Student: The target is a cytochrome b5 heme-binding domain-containing protein from Mucilaginibacter.

Target sequence: MSELPVYTKSQLALRNGQDKPQIWVALNGIIYDVTESRLWRNGKHYEHWAGQDLTAELADAPHTETVFEKFVVVGSLG

Starting minibinder: SRLQKIKDKILRIVAKILHKIQKPIAKLLKALASKIKSKKKRKEAKKKIEVTLAEDFYDIYIFILDILNLIVKALENN

All structures and binding outcomes here are computer predictions, not measurements. What does P24A do?

Tutor: Predicted binding is unchanged. Alanine usually suits a helix better than proline, but neither makes steady contact with the target from this spot in the binder's first helix. The starting design remains the template, the best design so far.

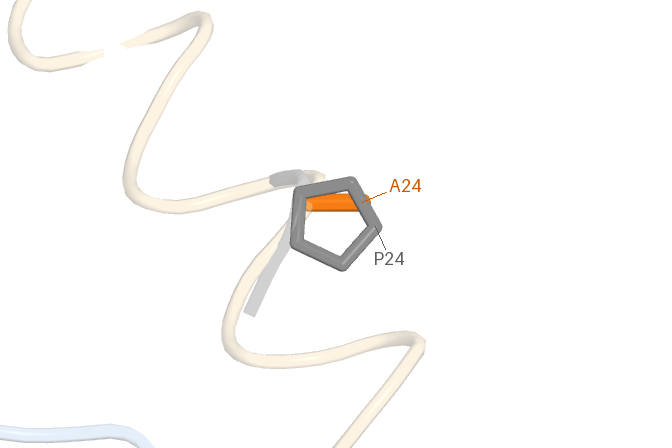
P24A, with no target residue near enough to draw; close-ups show old side chains in gray, new ones in orange and target residues in blue. Throughout, dashed lines are the polar contacts of just the one model drawn; the discussion ignores those that don't recur across predictions.

Student: What about H19Y/I67T?

Tutor: The pair is predicted to be harmless, but brings no gain and is not kept. The binder's His19 rests against the target's Tyr46 and Pro62, and tyrosine also reaches Ala61. Position 67, in the second helix, has no steady target contact before or after.

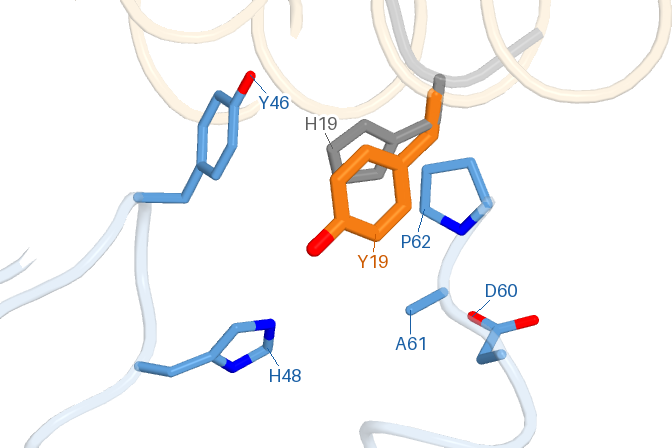
H19Y beside the target's Tyr46, His48, Asp60, Ala61 and Pro62.

Student: And A26V/E55F/Y58H?

Tutor: Predicted binding is reduced, with no reliable placement on the target. In the template, Ala26 grazes the target's Pro62, Glu55 forms a salt bridge with its Lys70, and Tyr58 lies against its Leu39, His45 and Tyr46. Losing that charge pair or shrinking that ring could hurt, but this step cannot separate the changes.

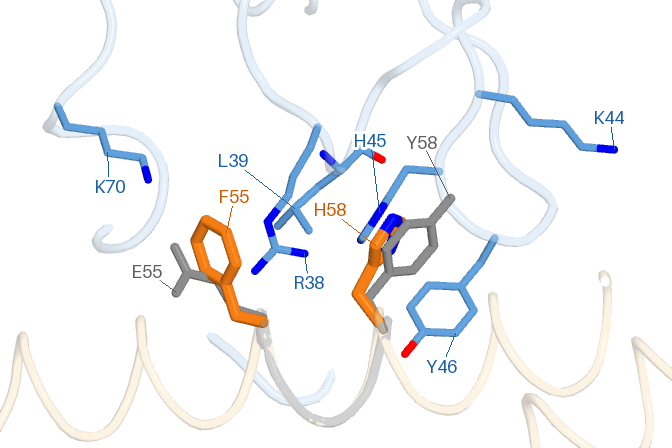
Y58H and E55F laid onto the template's pose, near the target's Arg38, Leu39, His45, Tyr46 and Lys70.

Student: How does H19Y fare alone?

Tutor: Predicted binding is unchanged. The larger ring again adds the target's Ala61 to Tyr46 and Pro62, but that is not enough to replace the template.

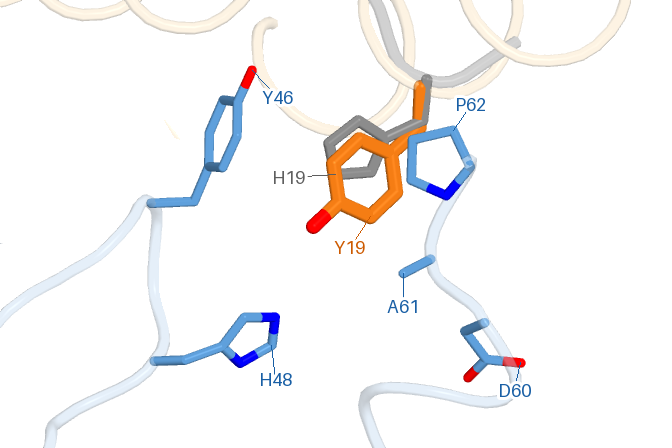
H19Y with the target's Tyr46, Ala61 and Pro62.

Student: What happens with K23R?

Tutor: It is predicted to be harmless, and the template stays. Both positive side chains donate a hydrogen bond to the backbone of the target's Asp60 and touch Pro62, so they seem interchangeable here.

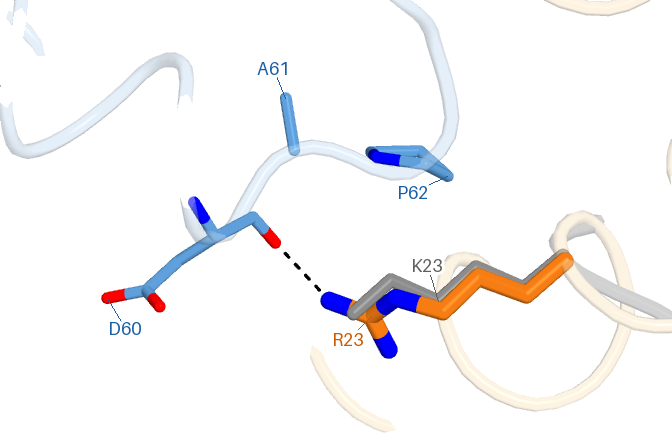
K23R near the target's Asp60, Ala61 and Pro62.

Student: What does A15R/H19Y do?

Tutor: Predicted binding is improved, and this becomes the template. The binder's Ala15 touches only the target's Tyr46. Arginine keeps that contact and is long enough to form salt bridges with the acidic Glu47 and Asp60. One helical turn away, Tyr19 now meets Asp60 too. Since H19Y alone makes no difference, the gain appears to need Arg15, though it may depend on having both.

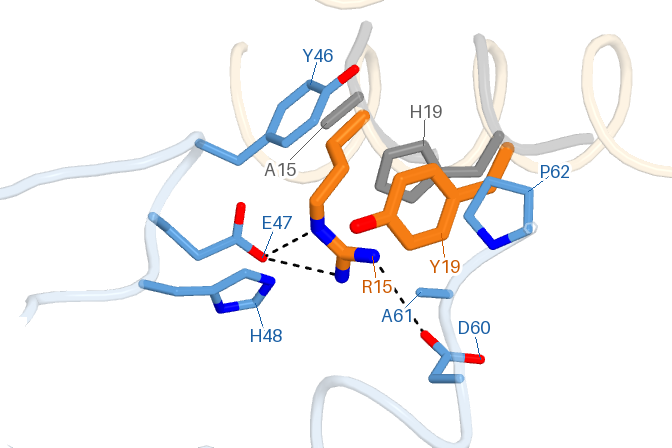
H19Y and A15R among the target's Tyr46, Glu47, Asp60 and Pro62.

Student: And K23R/K47Q/E50Q?

Tutor: The modelled interaction gets much weaker, and the binder's position becomes uncertain. The template's Lys47 pairs with the target's Glu69, while Glu50 sits against His63 and hydrogen bonds to Thr64 and Thr66. Glutamine removes the charge at both positions. K23R is tolerated in the starting design, so I suspect the glutamines, without knowing which.

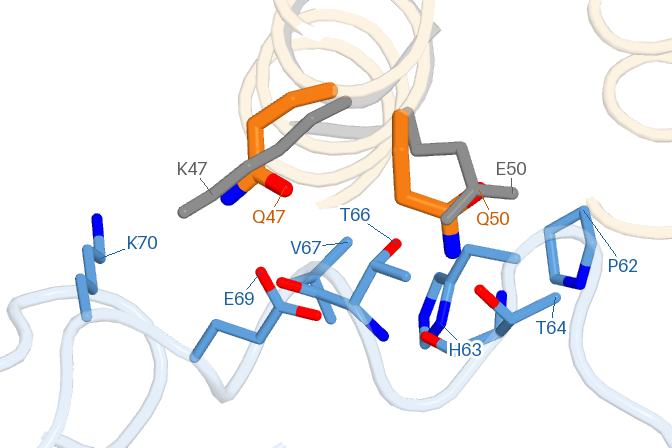
E50Q and K47Q laid onto the template's pose, near the target's His63, Thr64, Thr66 and Glu69.

Student: What about R12Y?

Tutor: Predicted binding is unchanged, so Arg12 stays. Either residue only brushes the target's Glu47, which suggests that a positive charge is not essential at this edge of the interface.

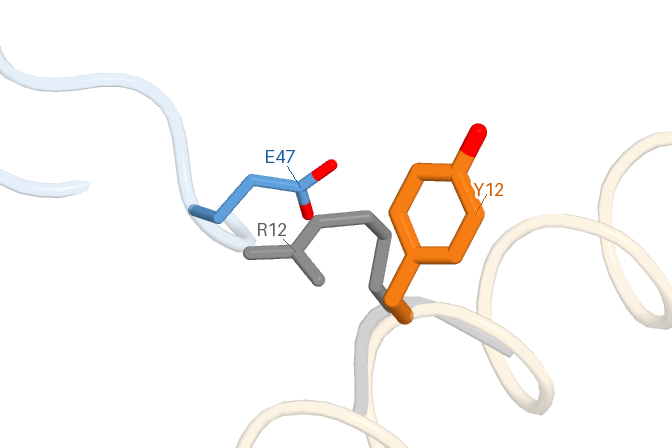
R12Y beside the target's Glu47.

Student: What comes of R15S/Y19H/L28P?

Tutor: This variant is predicted to bind far more weakly, with no dependable docking arrangement. Serine cannot replace Arg15's salt bridges to the target's Glu47 and Asp60, and histidine is smaller than Tyr19. The binder's Leu28 has no steady target contact, but proline could kink its helix. Any of these may contribute.

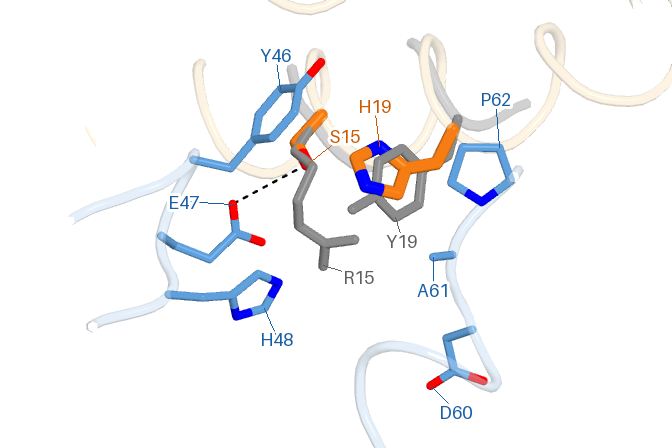
Y19H and R15S with the target's Tyr46, Glu47, Asp60 and Pro62.

Student: And L65Q?

Tutor: It is predicted to be helpful and joins the template. Neither leucine nor glutamine at this second-helix position makes steady contact with the target, so the contacts do not explain the gain.

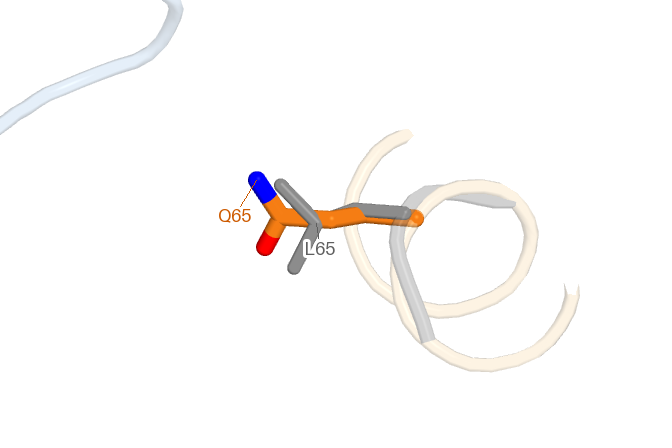
L65Q, with no target residue close enough to show.

Student: How about R12K/A54G?

Tutor: Predicted binding is sharply reduced, and no convincing complex emerges. The template's Arg12 lies against the target's Glu47, and Ala54 lightly touches Leu39 and His63. Glycine removes that small contact and tends to loosen helices. Since position 12 tolerates tyrosine, A54G is the likelier cause, though it is not isolated.

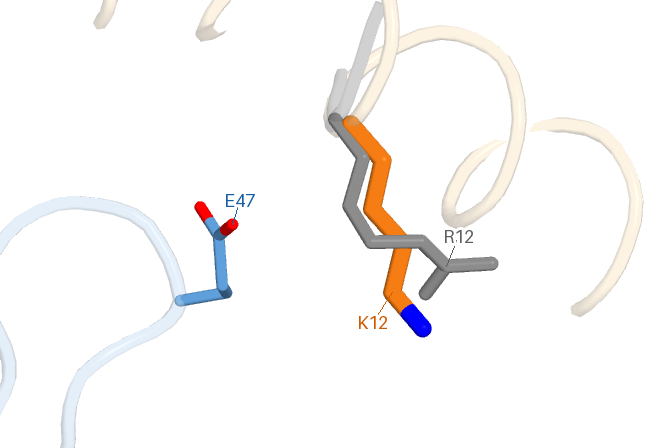
R12K laid onto the template's pose, beside the target's Glu47.

Student: What does Y19H do on its own?

Tutor: The modelled interaction gets much weaker. Histidine still touches the target's Tyr46 and Pro62 but loses Asp60 and Ala61, and the binder's Arg15 loses its salt bridge to Asp60. Tyrosine thus makes no difference beside Ala15 yet matters greatly beside Arg15, perhaps because it helps hold arginine and aspartate together. The template keeps it.

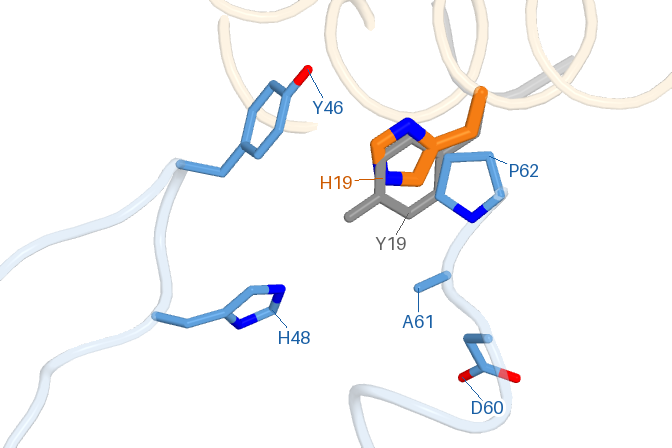
Y19H near the target's Tyr46, Asp60, Ala61 and Pro62.

Student: What about V51N/D56I/L70A?

Tutor: Together they are predicted to be harmless, and the template stands. Asn51 keeps valine's contact with the target's Val67 and adds a hydrogen bond to Lys70, while the binder's Glu55 loses its salt bridge to that lysine. These effects may cancel. Binder positions 56 and 70 have no steady target contacts either way.

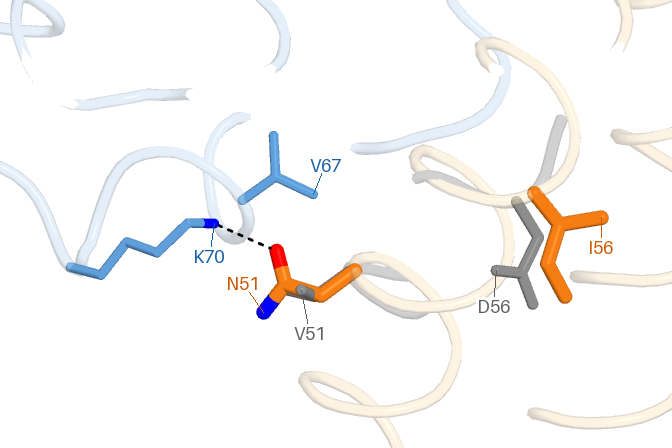
V51N and D56I, with the target's Val67 and Lys70.

Student: And A54V?

Tutor: The design is predicted to bind more tightly and becomes the template. Where alanine only skims the target's Leu39 and His63, valine sits properly against His63. The binder's Arg15 also picks up the target's His48. The extra nonpolar bulk probably fills spare room, which fits the suspicion about glycine here.

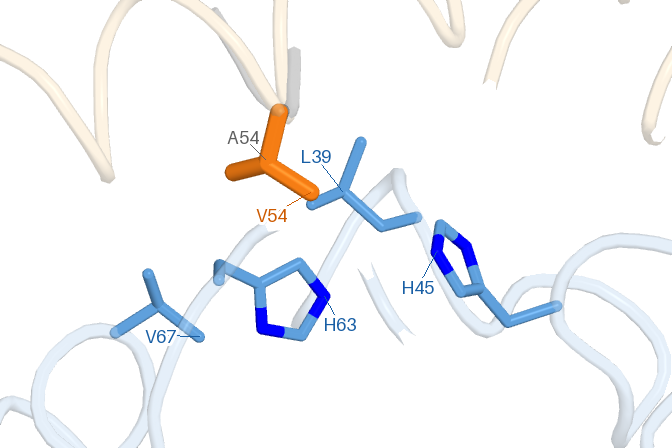
A54V among the target's Leu39, His45, His63 and Val67.

Student: What does K35L do?

Tutor: Predicted binding is unchanged, and Lys35 stays. This first-helix position makes no steady contact with the target, whether charged or nonpolar.

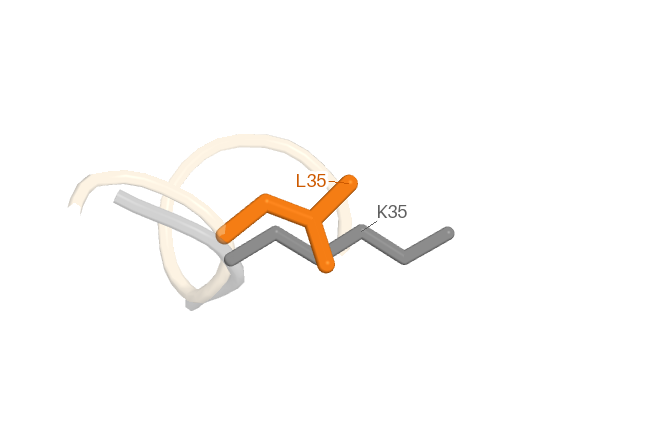
K35L, with no target residue within drawing range.

Student: What about D59R?

Tutor: It is predicted to be very harmful, leaving no trustworthy binding position. The binder's Asp59 forms a salt bridge with the target's Arg38. Arginine removes that attraction and puts like charges close together, which probably explains the loss.

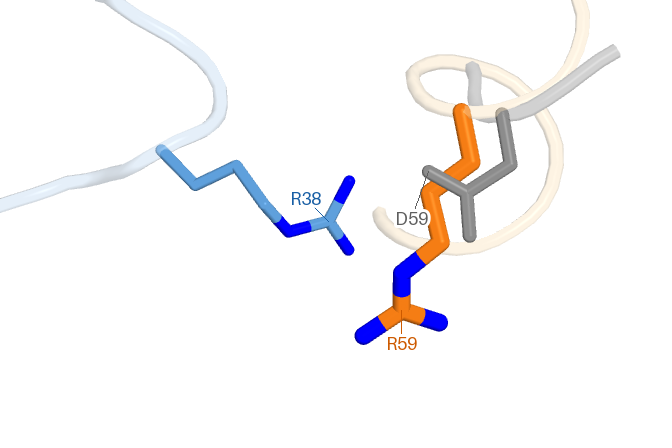
D59R laid onto the template's pose, near the target's Arg38.

Student: And K23R/V51N/K73S?

Tutor: Predicted binding is improved, and all three enter the template. Arg23 keeps the hydrogen bond to the backbone of the target's Asp60 but loses the template lysine's salt bridge to it and its contact with Pro62. Asn51 again takes over the target's Lys70 from Glu55, and the binder's Tyr58 gains a backbone hydrogen bond with Tyr46. Position 73 has no steady target contact. K23R and V51N each appear in earlier neutral steps, so no single change can take the credit.

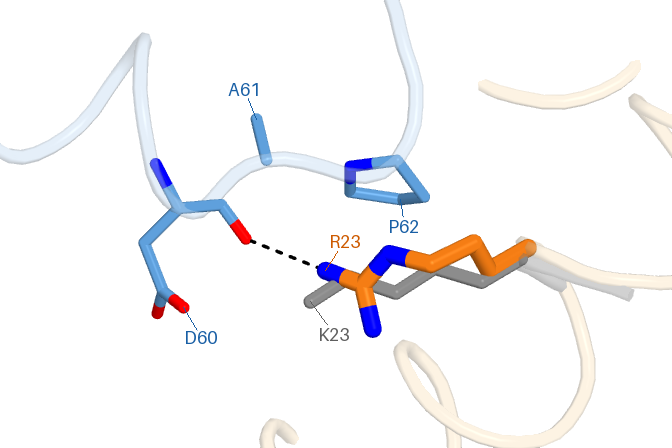
K23R beside the target's Asp60, Ala61 and Pro62.

Student: How does Q22P/F57Y fare?

Tutor: Predicted binding is greatly reduced, and the binder has no well-defined placement. The template's Gln22 rests on the target's Pro62, and Phe57 just reaches Tyr46. Proline may distort the first helix, or the added hydroxyl may fit poorly. The template keeps both original residues.

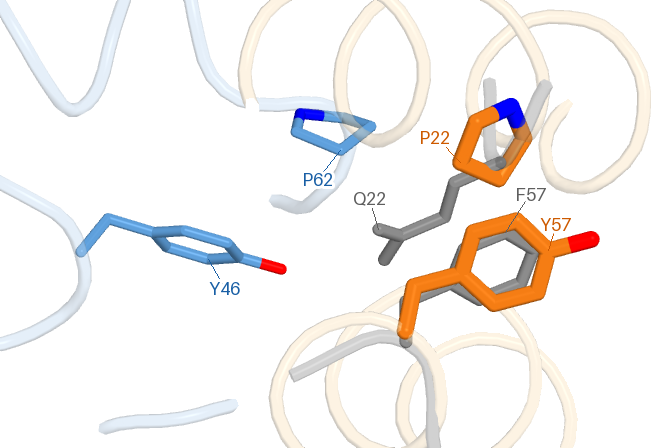
Q22P and F57Y laid onto the template's pose, near the target's Tyr46 and Pro62.

Student: Which design is best overall?

Tutor: The one carrying A15R/H19Y/K23R/V51N/A54V/L65Q/K73S. It is predicted to bind far more tightly than the starting design, with a confidently modelled interface.

Final sequence: SRLQKIKDKILRIVRKILYKIQRPIAKLLKALASKIKSKKKRKEAKKKIENTLVEDFYDIYIFIQDILNLIVSALENN

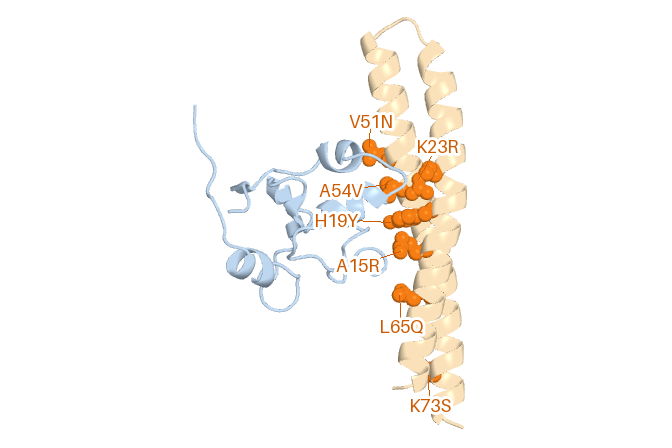
The final complex, with the target in pale blue, the binder in pale orange and side chains that differ from the start as orange spheres.

Student: So what does this target want from a binder?

Tutor: On the first helix, the predictions favor Arg15 and Tyr19 together: a long positive side chain for the target's Glu47 and Asp60, and a large aromatic ring across its Tyr46, Ala61 and Pro62. Gln22 adds contact with Pro62, and either lysine or arginine at 23 can hydrogen bond to the Asp60 backbone.

On the second helix, they favor an acidic residue at 59 facing the target's Arg38, and valine over alanine at 54 against its His63. Lys47 pairs with the target's Glu69, Glu50 hydrogen bonds to its Thr64, and Tyr58 and Tyr61 lie against its Tyr46. These seem worth keeping, though none is tested alone. Position 51 accepts valine or asparagine beside the target's Val67. Glutamine is favored at 65 for reasons the contacts do not reveal.

The clearest things to avoid are arginine at 59 and histidine at 19 beside Arg15. With less certainty, since these changes come in combinations, the predictions also argue against removing the charges at 47 and 50, shrinking 15 or 58, and putting glycine at 54 or proline at 22 or 28.